# Designing a nanobody against a Winogradskyella DUF4377 domain-containing protein

The target is a DUF4377 domain-containing protein from Winogradskyella.

Target sequence: MKALFIAIFVGFSLLQEPEVFTLEATFIEYEDETFYFEDKDEKQYAFSSQNEVSKNQFDLTKGDFANKKFKIKYVVETEMDDDDEEYEVFKIISLELLK

Starting nanobody, numbered sequentially along the chain: QVQLQESGGGLVQAGGSLRLSCAASGSLSNLLFMDWDRQAPGKQRELVATIYSTGSTDYADSVKGRFTISRDNAKNTVYLQMNSLKPEDTAVYYCNAVKVGRDPLVENYWGQGTQVTVSS

Predicted starting complex, target first:
């Protein structure tokens, strides 16, 4: 049979890649360990970090990228607060500079 | 949701001091920062002081050295200590809490404000 075939399929499903989300927004500033963006409807967004790939594309902690528009790809991660309560944080994993 | 209630405003002579309080109810998970803003009659609302979730603080130039923002973690309360008050500090003072929602969307919550009047 097909036990190896089924195991491979199940193994792939159990590894589940993190869901990637997309946002188009203008970079406002990096302040107090937080990356702030604003979209065309003046809604604001906050990200907690950049991964190494996105830093290699555009390191938002350096250079002058204020008021530059990006296509942002990000993932959601879980962290623990001081009371051992879980909360979600948002990590930038890719940046594409837009016109 | 988050509700904010300011207190501690009032009438004070120039050179005097007041301490404003902002008590928060509801969840402050994913808090980014809390602000004190003020608005004098006929003027635009202006940022006075900020305390970040990291504990860092920032101040408007007009209040540096006179005002101190602080937070009591146990009481879920933010304070604004205002010393050496001047007539130009007369305004309604608003507390603001800014946090991240379930998406990376920034959420703002405002109190109703407390009046501070500094007489010369």
């Amino acid at each position: 049979m097909k036990a190896l075939f089924i195991a491979i399929f199940v193994g792939f499903s159990l590894l589940q890649e993190p869901e990637v989300f997309t946002l188009e927004a203008t970079f406002i500033e990096y302040e107090d360990e937080t990356f702030y963006f604003e979209d065309k409807d003046e809604k604001q967004y906050a990200f907690s970090s950049q991964n190494e790939v996105s830093k290699n594309q555009f390191d938002l902690t350096k250079g002058d990228f204020a008021n530059k528009k990006f296509k942002i790809k990000y993932v959601v991660e879980t962290e623990m607060d001081d009371d051992d309560e879980e909360y979600e944080v948002f990590k930038i994993i890719s940046l594409e500079l837009l016109k | 949701q988050v509700q904010l209630q300011e207190s501690g405003g009032g009438l004070v002579q120039a050179g005097g001091s007041l301490r404003l309080s902002c008590a928060a109810s509801g969840s402050l998970s994913n808090l980014l920062f809390m602000d004190w803003d003020r608005q004098a009659p006929g003027k635009q609302r202006e940022l006075v002081a900020t305390i970040y979730s990291t504990g860092s603080t920032d101040y408007a130039d007009s209040v540096k050295g006179r005002f101190t923002i602080s937070r009591d973690n146990a009481k879920n309360t933010v304070y604004l200590q205002m010393n050496s008050l001047k007539p130009e500090d007369t305004a309604v003072y608003y507390c603001n809490a800014v946090k991240v929602g379930r998406d990376p969307l920034v959420e703002n919550y405002w109190g109703q404000g407390t009046q501070v009047t500094v007489s010369s």

Every structure and binding effect described here is a computer prediction, not a measurement.

## Step 1: Leu32→Phe/Asp103→Gly

With Leu32→Phe/Asp103→Gly in place, the binder appears to fall far short of the running best, here the starting design. The binder's Leu32, in CDR1, rests against target Tyr36 and Ala46, while its Asp103, in CDR3, only grazes target Phe90. The variant cannot be placed reliably on the target. A rigid ring may not fit where leucine does, or glycine may loosen CDR3, but the pair does not separate these explanations.

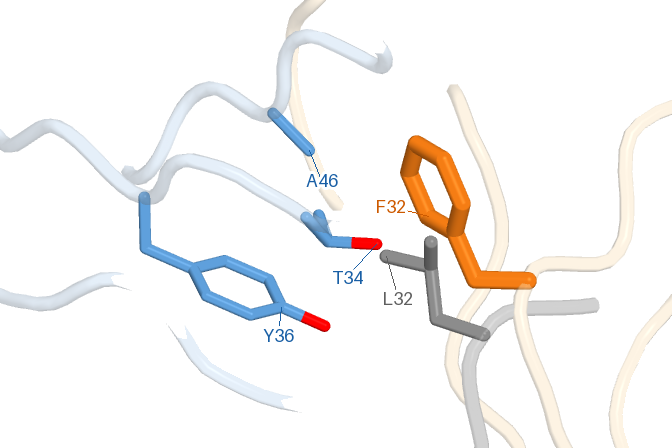
Leu32→Phe beside target Thr34, Tyr36 and Ala46, with the old side chain gray, the new one orange and target residues blue. Only one of the repeated predictions is pictured each time, with dashes for its possible hydrogen bonds; the text goes by what most predictions agree on, which may be fewer bonds.

## Step 2: Tyr52→Trp/Ser56→Arg

The Tyr52→Trp/Ser56→Arg variant's affinity probably rises above that of the running best. Both positions lie in CDR2, facing the target's acidic Glu31 and Asp32. Tryptophan lies against both, as tyrosine did, but gives up the hydrogen bond to Glu31. Ser56 hardly reached Asp32, whereas the long, positive arginine forms salt bridges with both acids. Charge pairing is a plausible source of the gain, though neither change is tested alone. Both are carried forward.

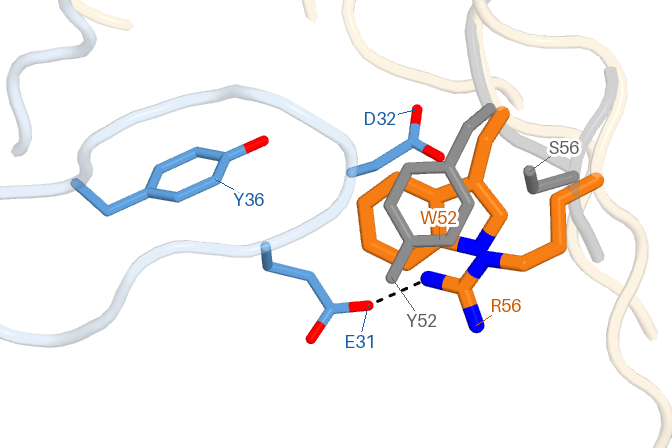
Tyr52→Trp/Ser56→Arg with target Glu31, Asp32 and Tyr36.

## Step 3: Leu105→Ile/Val106→Asn

As a variant of the running best, Leu105→Ile/Val106→Asn is predicted to be a much weaker binder. In CDR3, Leu105 lies against target Lys43 and Tyr45. Val106 covers target Gln44, Tyr45 and Ala46, and its backbone hydrogen-bonds to that of Gln44. No dependable binding geometry emerges for the variant. Asparagine puts a polar amide where a nonpolar group was packed, and isoleucine moves a branch closer to the backbone. Either could upset the fit along this target strand.

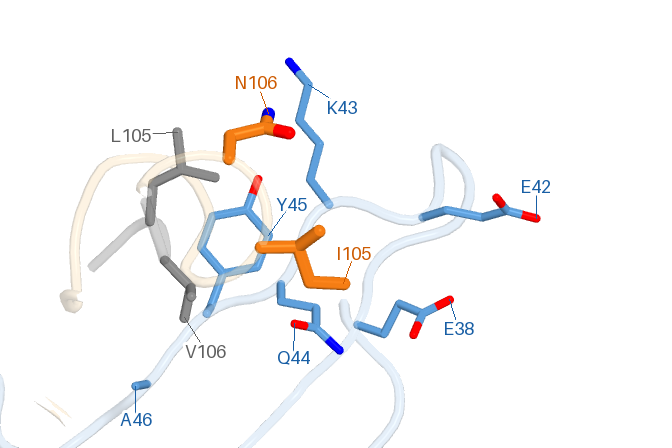
Leu105→Ile/Val106→Asn laid onto the earlier design's pose, with target Lys43, Gln44, Tyr45 and Ala46 among the residues drawn.

## Step 4: Thr54→Ile/Pro104→Asn

Following Thr54→Ile/Pro104→Asn, the target is expected to be bound far worse than by the running best. The binder's Thr54, in CDR2, hydrogen-bonds to target Asp32. Its Pro104, in CDR3, nestles among target Tyr45, Phe47, Tyr74 and Phe90 and makes a backbone hydrogen bond with Ala46. The variant's position on the target is uncertain. Both changes look mismatched, since one removes a hydroxyl beside an acid and the other brings an amide into an aromatic pocket.

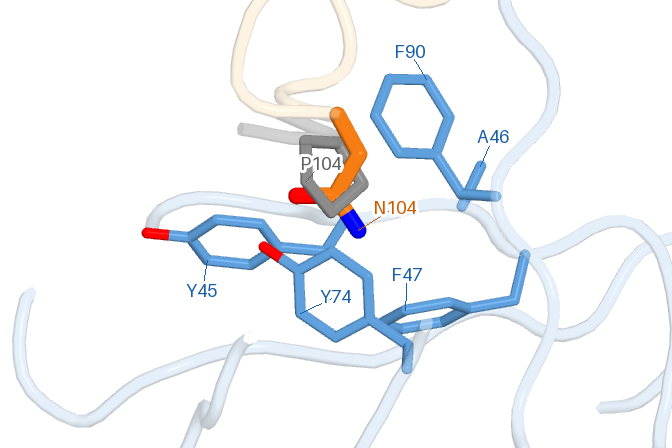
Pro104→Asn among target Tyr45, Ala46, Phe47, Tyr74 and Phe90.

## Step 5: Pro104→Met

If Pro104→Met is engineered into this binder, the target will probably find it a much looser partner. Methionine reaches the same aromatic residues as proline, but the backbone hydrogen bond to target Ala46 disappears, and the binder's Val106 also loses contact with Ala46. This single change suggests that being hydrophobic is not enough. A long side chain may hold the loop away from the strand it pairs with.

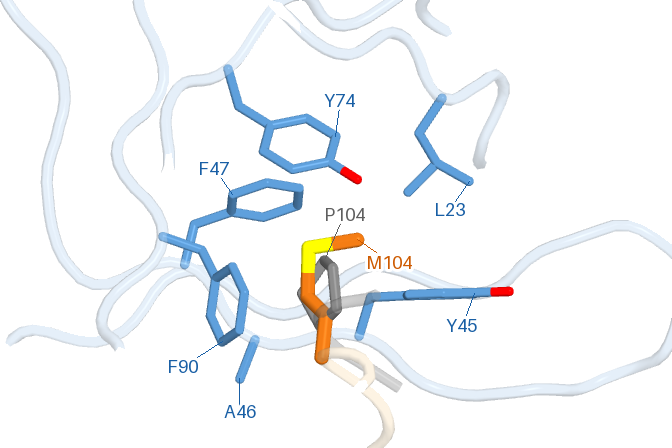
Pro104→Met with target Leu23, Tyr45, Ala46, Phe47, Tyr74 and Phe90.

## Step 6: Asn30→Gly/Trp52→Tyr/Pro104→Gly

The Asn30→Gly/Trp52→Tyr/Pro104→Gly variant shows far poorer predicted binding than the running best. In CDR1, Asn30 hydrogen-bonds to the backbone of target Glu88, which a glycine side chain cannot do. Position 52 returns to its original ring, and position 104 loses the side chain that occupies the aromatic pocket. The variant has no trustworthy pose. Emptying the pocket and making two loops more flexible are plausible costs, but their shares are unknown.

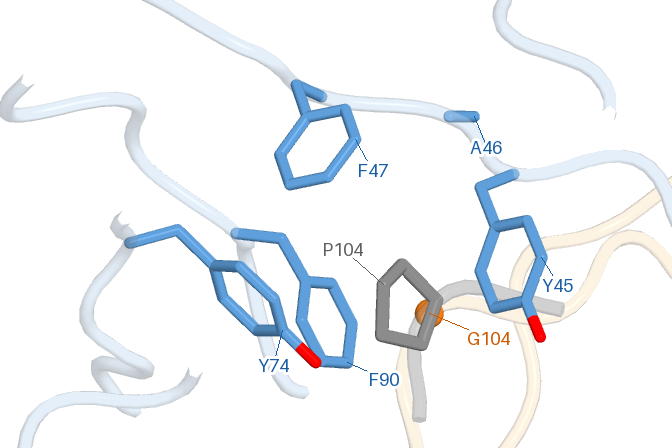
Pro104→Gly with target Tyr45, Ala46, Phe47, Tyr74 and Phe90.

## Step 7: Ser29→Tyr

With Ser29→Tyr in place, the binder appears to roughly match the running best. Serine at this CDR1 position only brushes target Tyr87, while tyrosine packs against it. There is evidently room for a ring, but the added contact brings no clear benefit, so serine stays.

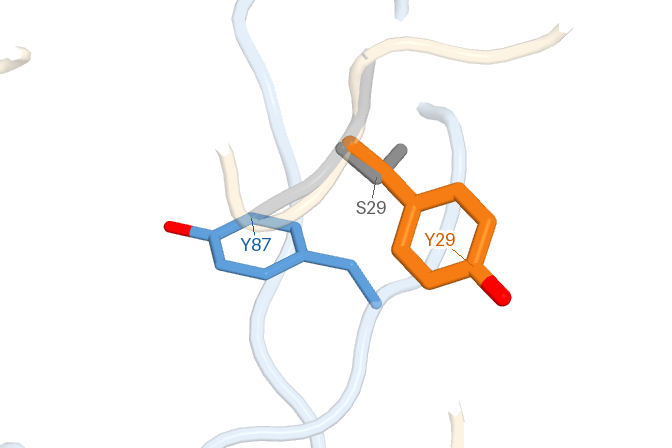
Ser29→Tyr beside target Tyr87.

## Step 8: Ser29→Asn/Thr54→Ile/Gly101→Thr

The Ser29→Asn/Thr54→Ile/Gly101→Thr variant's affinity probably sinks far below that of the running best. The binder's Ser29 and Gly101 make only glancing contact with target Tyr87 and Phe90, respectively, and Thr54 supplies a hydrogen bond to Asp32. No reliable complex is obtained. Isoleucine at 54 also appeared in step 4, which casts suspicion on it without isolating it. Replacing Gly101 could also strain CDR3, because glycine allows backbone angles that threonine resists.

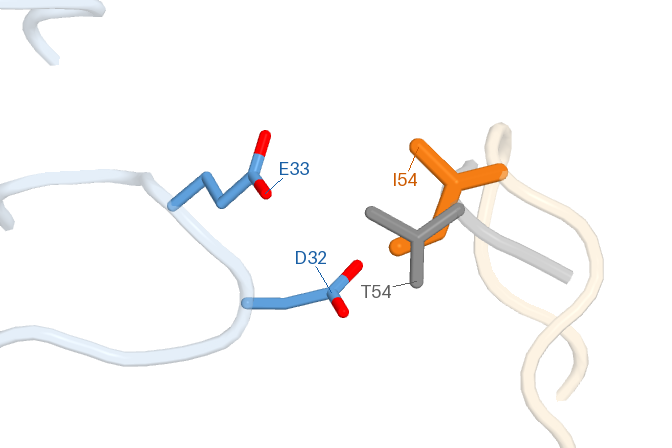
Thr54→Ile beside target Asp32 and Glu33.

## Step 9: Thr54→Tyr/Arg56→Leu

As a variant of the running best, Thr54→Tyr/Arg56→Leu is predicted to bind much more weakly. Tyrosine still touches target Asp32, but without threonine's hydrogen bond. Leucine makes no lasting contact with the target, so arginine's salt bridges to Glu31 and Asp32 are gone. Together the changes strip CDR2 of polar partners for these acids, which likely explains the loss.

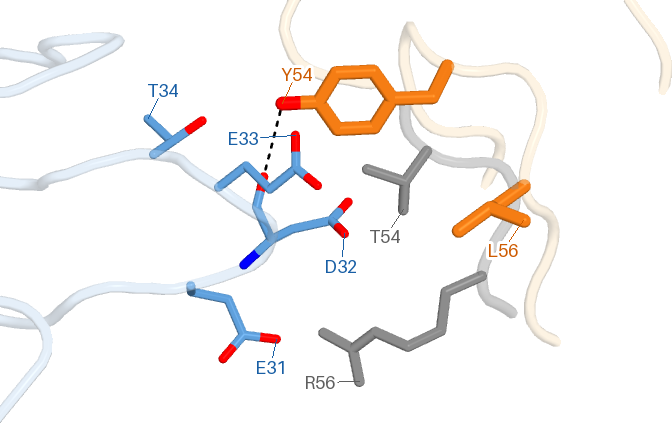
Thr54→Tyr/Arg56→Leu with target Glu31, Asp32, Glu33 and Thr34.

## Step 10: Val106→Ile

Following Val106→Ile, the target is expected to be bound better than by the running best. Isoleucine keeps valine's backbone hydrogen bond to target Gln44 and its packing against Gln44, Tyr45 and Ala46, and it now also reaches Tyr36. Both residues branch at the beta carbon, which suits an extended backbone. The extra carbon seems to add nonpolar contact without disturbing the strand pairing. Ile106 is carried forward.

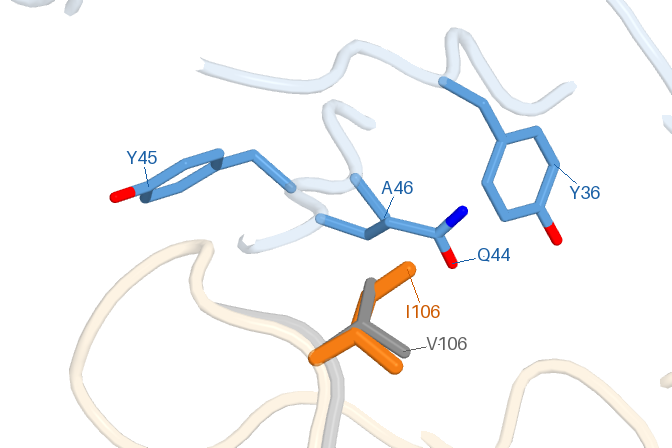
Val106→Ile with target Tyr36, Gln44, Tyr45 and Ala46.

## Step 11: Pro104→Ala

If Pro104→Ala is engineered into this binder, the target will probably find it an essentially unchanged partner. Alanine loses contact with target Tyr45 and Tyr74 but keeps Phe47, Phe90 and the backbone hydrogen bond to Ala46. Elsewhere, the binder's Leu32 gains contact with target Thr34. Set beside methionine, this suggests that a compact side chain that permits backbone pairing matters more than touching every ring in the pocket. Proline is retained.

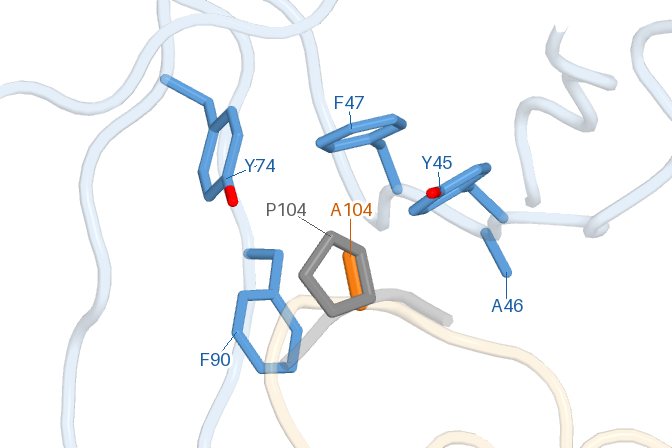
Pro104→Ala with target Tyr45, Ala46, Phe47, Tyr74 and Phe90.

## Step 12: Thr54→Lys/Asp103→Ser

The Thr54→Lys/Asp103→Ser variant shows better predicted binding than the running best. Lysine lies against target Asp32 and Glu33, as threonine does in the running best. The hydrogen bond from position 54 is lost, but the binder's neighboring Ser53 gains one to Asp32. Ser103, like the aspartate before it, scarcely meets target Phe90. Both changes make the binder less negative, which may suit this acidic target, although lysine forms no salt bridge in this model. Both are carried forward.

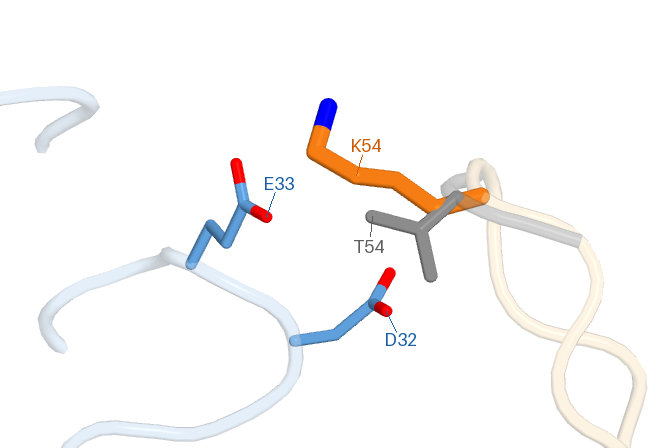
Thr54→Lys beside target Asp32 and Glu33.

## Step 13: Leu32→Met

With Leu32→Met in place, the binder appears to underperform the running best by a wide margin. Leucine at this stage touches target Ala46, and methionine adds Tyr36, while the binder's Lys54 gains a salt bridge to target Glu33. However, the binder's Ser29 loses its hydrogen bond to target Asp81 and its packing against Tyr87, and its Ser53 loses the bond to Asp32. The longer side chain may shift how the binder sits, so that local gains come at a greater cost elsewhere.

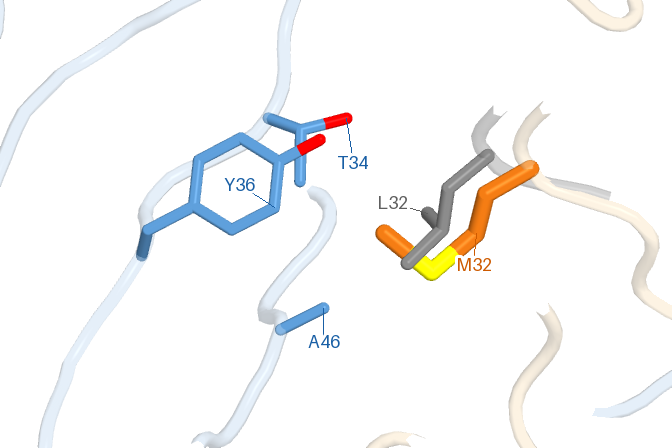
Leu32→Met with target Thr34, Tyr36 and Ala46.

## Step 14: Asn30→Ser/Lys54→Ser/Val100→Thr

The Asn30→Ser/Lys54→Ser/Val100→Thr variant's affinity probably exceeds that of the running best. Ser30 gives up asparagine's hydrogen bond to the backbone of target Glu88 and most of its contact with Tyr87, while the binder's Ser29 now packs against target Asp81. Ser54 trades lysine's packing for hydrogen bonds to target Asp32 through both side chain and backbone. In CDR3, Thr100 rests on target Phe90 as the similarly shaped valine did. The bonds to Asp32 are an appealing explanation, but the credit belongs to the set, and all three changes are carried forward.

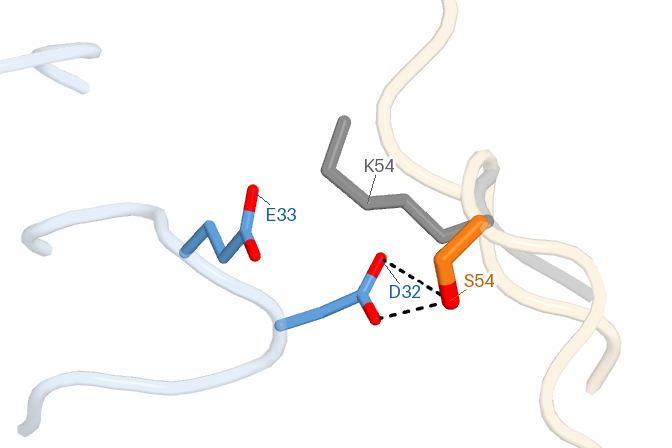
Lys54→Ser beside target Asp32 and Glu33.

## Step 15: Trp52→Phe/Ile106→Val

As a variant of the running best, Trp52→Phe/Ile106→Val is predicted to be about equally effective. Phenylalanine covers target Glu31 and Asp32 as tryptophan does. Valine keeps the contacts along the target strand but no longer reaches Tyr36. Given step 10, we might expect a loss, and the contacts do not explain its absence. Trp52 and Ile106 stay.

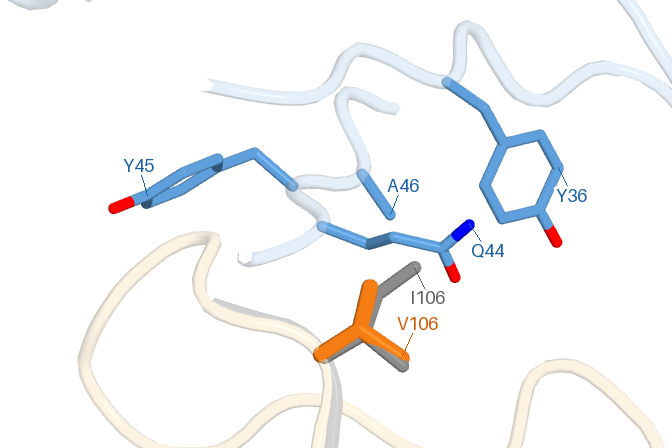
Ile106→Val with target Tyr36, Gln44, Tyr45 and Ala46.

## Step 16: Ser29→Glu/Ser54→Val/Gly101→Leu

Following Ser29→Glu/Ser54→Val/Gly101→Leu, the target is expected to be bound far worse than by the running best. Glu29 still packs against target Asp81 and Tyr87, but replaces a hydrogen bond to Asp81 with a nearby like charge. Val54 touches target Asp32 without serine's hydrogen bonds, and Leu101, like glycine, only skims target Glu88 and Phe90. The binder's Asp58 is no longer close to target Glu31, but any relief there seems outweighed by the new repulsion and lost bonds.

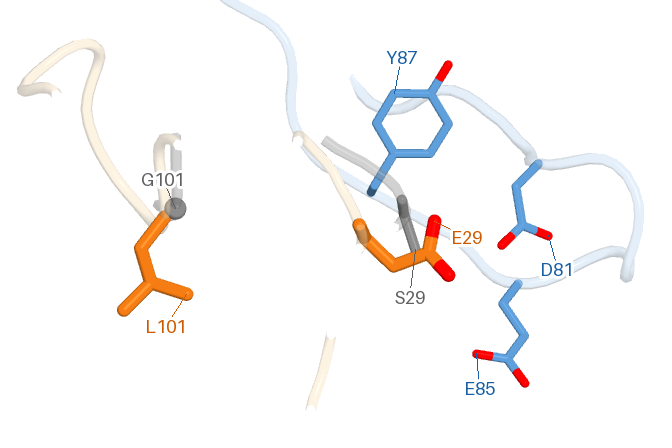
Ser29→Glu/Gly101→Leu with target Asp81, Glu85 and Tyr87.

## Step 17: Pro104→Gly/Leu105→Ile

If Pro104→Gly/Leu105→Ile is engineered into this binder, the target will probably find it a far looser partner. Glycine keeps the backbone hydrogen bond to target Ala46 but loses all of proline's aromatic packing. Isoleucine keeps target Tyr45 and loses Lys43. Backbone pairing alone thus seems insufficient. Since alanine was tolerated at 104, even a methyl group may matter there, though Ile105 could share the blame.

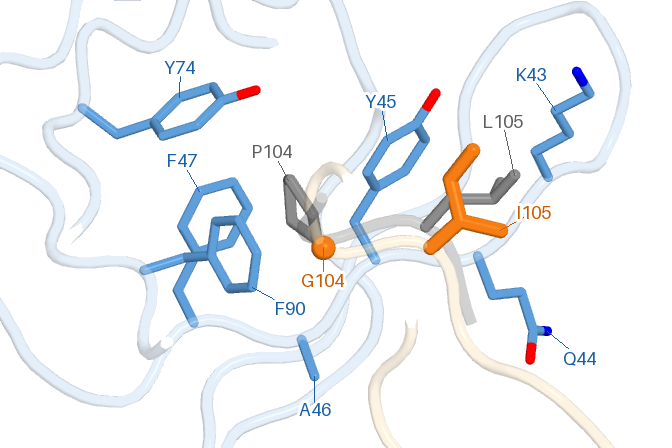
Pro104→Gly/Leu105→Ile with target Lys43, Gln44, Tyr45, Ala46, Phe47, Tyr74 and Phe90.

## The resulting design

The best design overall is that of step 14, which differs from the start by Asn30→Ser/Tyr52→Trp/Thr54→Ser/Ser56→Arg/Val100→Thr/Asp103→Ser/Val106→Ile. It is predicted to bind far better than the starting nanobody, and its interface is modelled with confidence.

Final sequence: QVQLQESGGGLVQAGGSLRLSCAASGSLSSLLFMDWDRQAPGKQRELVATIWSSGRTDYADSVKGRFTISRDNAKNTVYLQMNSLKPEDTAVYYCNAVKTGRSPLIENYWGQGTQVTVSS

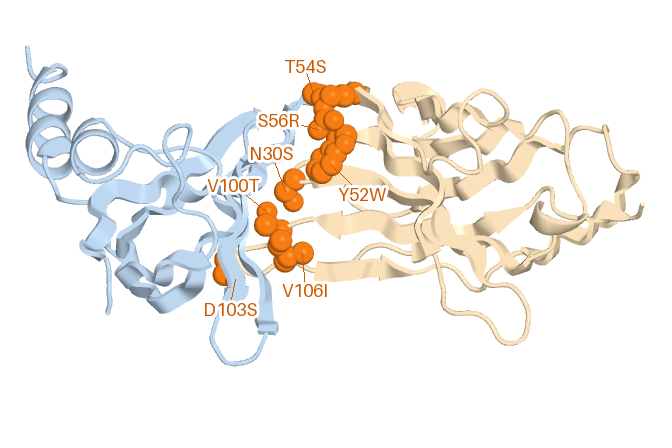
The whole final complex, with the target pale blue, the binder pale orange and side chains that differ from the start as orange spheres.

## What this target wants from a binder

The predictions favor a CDR3 that pairs its backbone with target Gln44 and Ala46 and packs against the surrounding rings. Binder position 104 suits a compact nonpolar residue, proline or alanine. Methionine is costly there, and variants containing glycine or asparagine fare badly. Leucine is the safer choice at 105, and 106 favors a branched nonpolar residue, with isoleucine ahead when tested alone. Threonine or valine at 100 can cover target Phe90.

Facing target Glu31 and Asp32, the predictions favor an aromatic ring at binder position 52, a polar residue such as serine at 54, and arginine at 56, which pairs with Glu31 in the final model. Every variant with isoleucine, valine or tyrosine at 54 does poorly, although always alongside other changes.

In CDR1, the predictions favor keeping Leu32 against target Ala46 and a hydrogen-bonding serine at 29 beside target Asp81. The main things to avoid are negative charge next to the target's acids, and larger side chains that gain a local contact while disturbing hydrogen bonds elsewhere.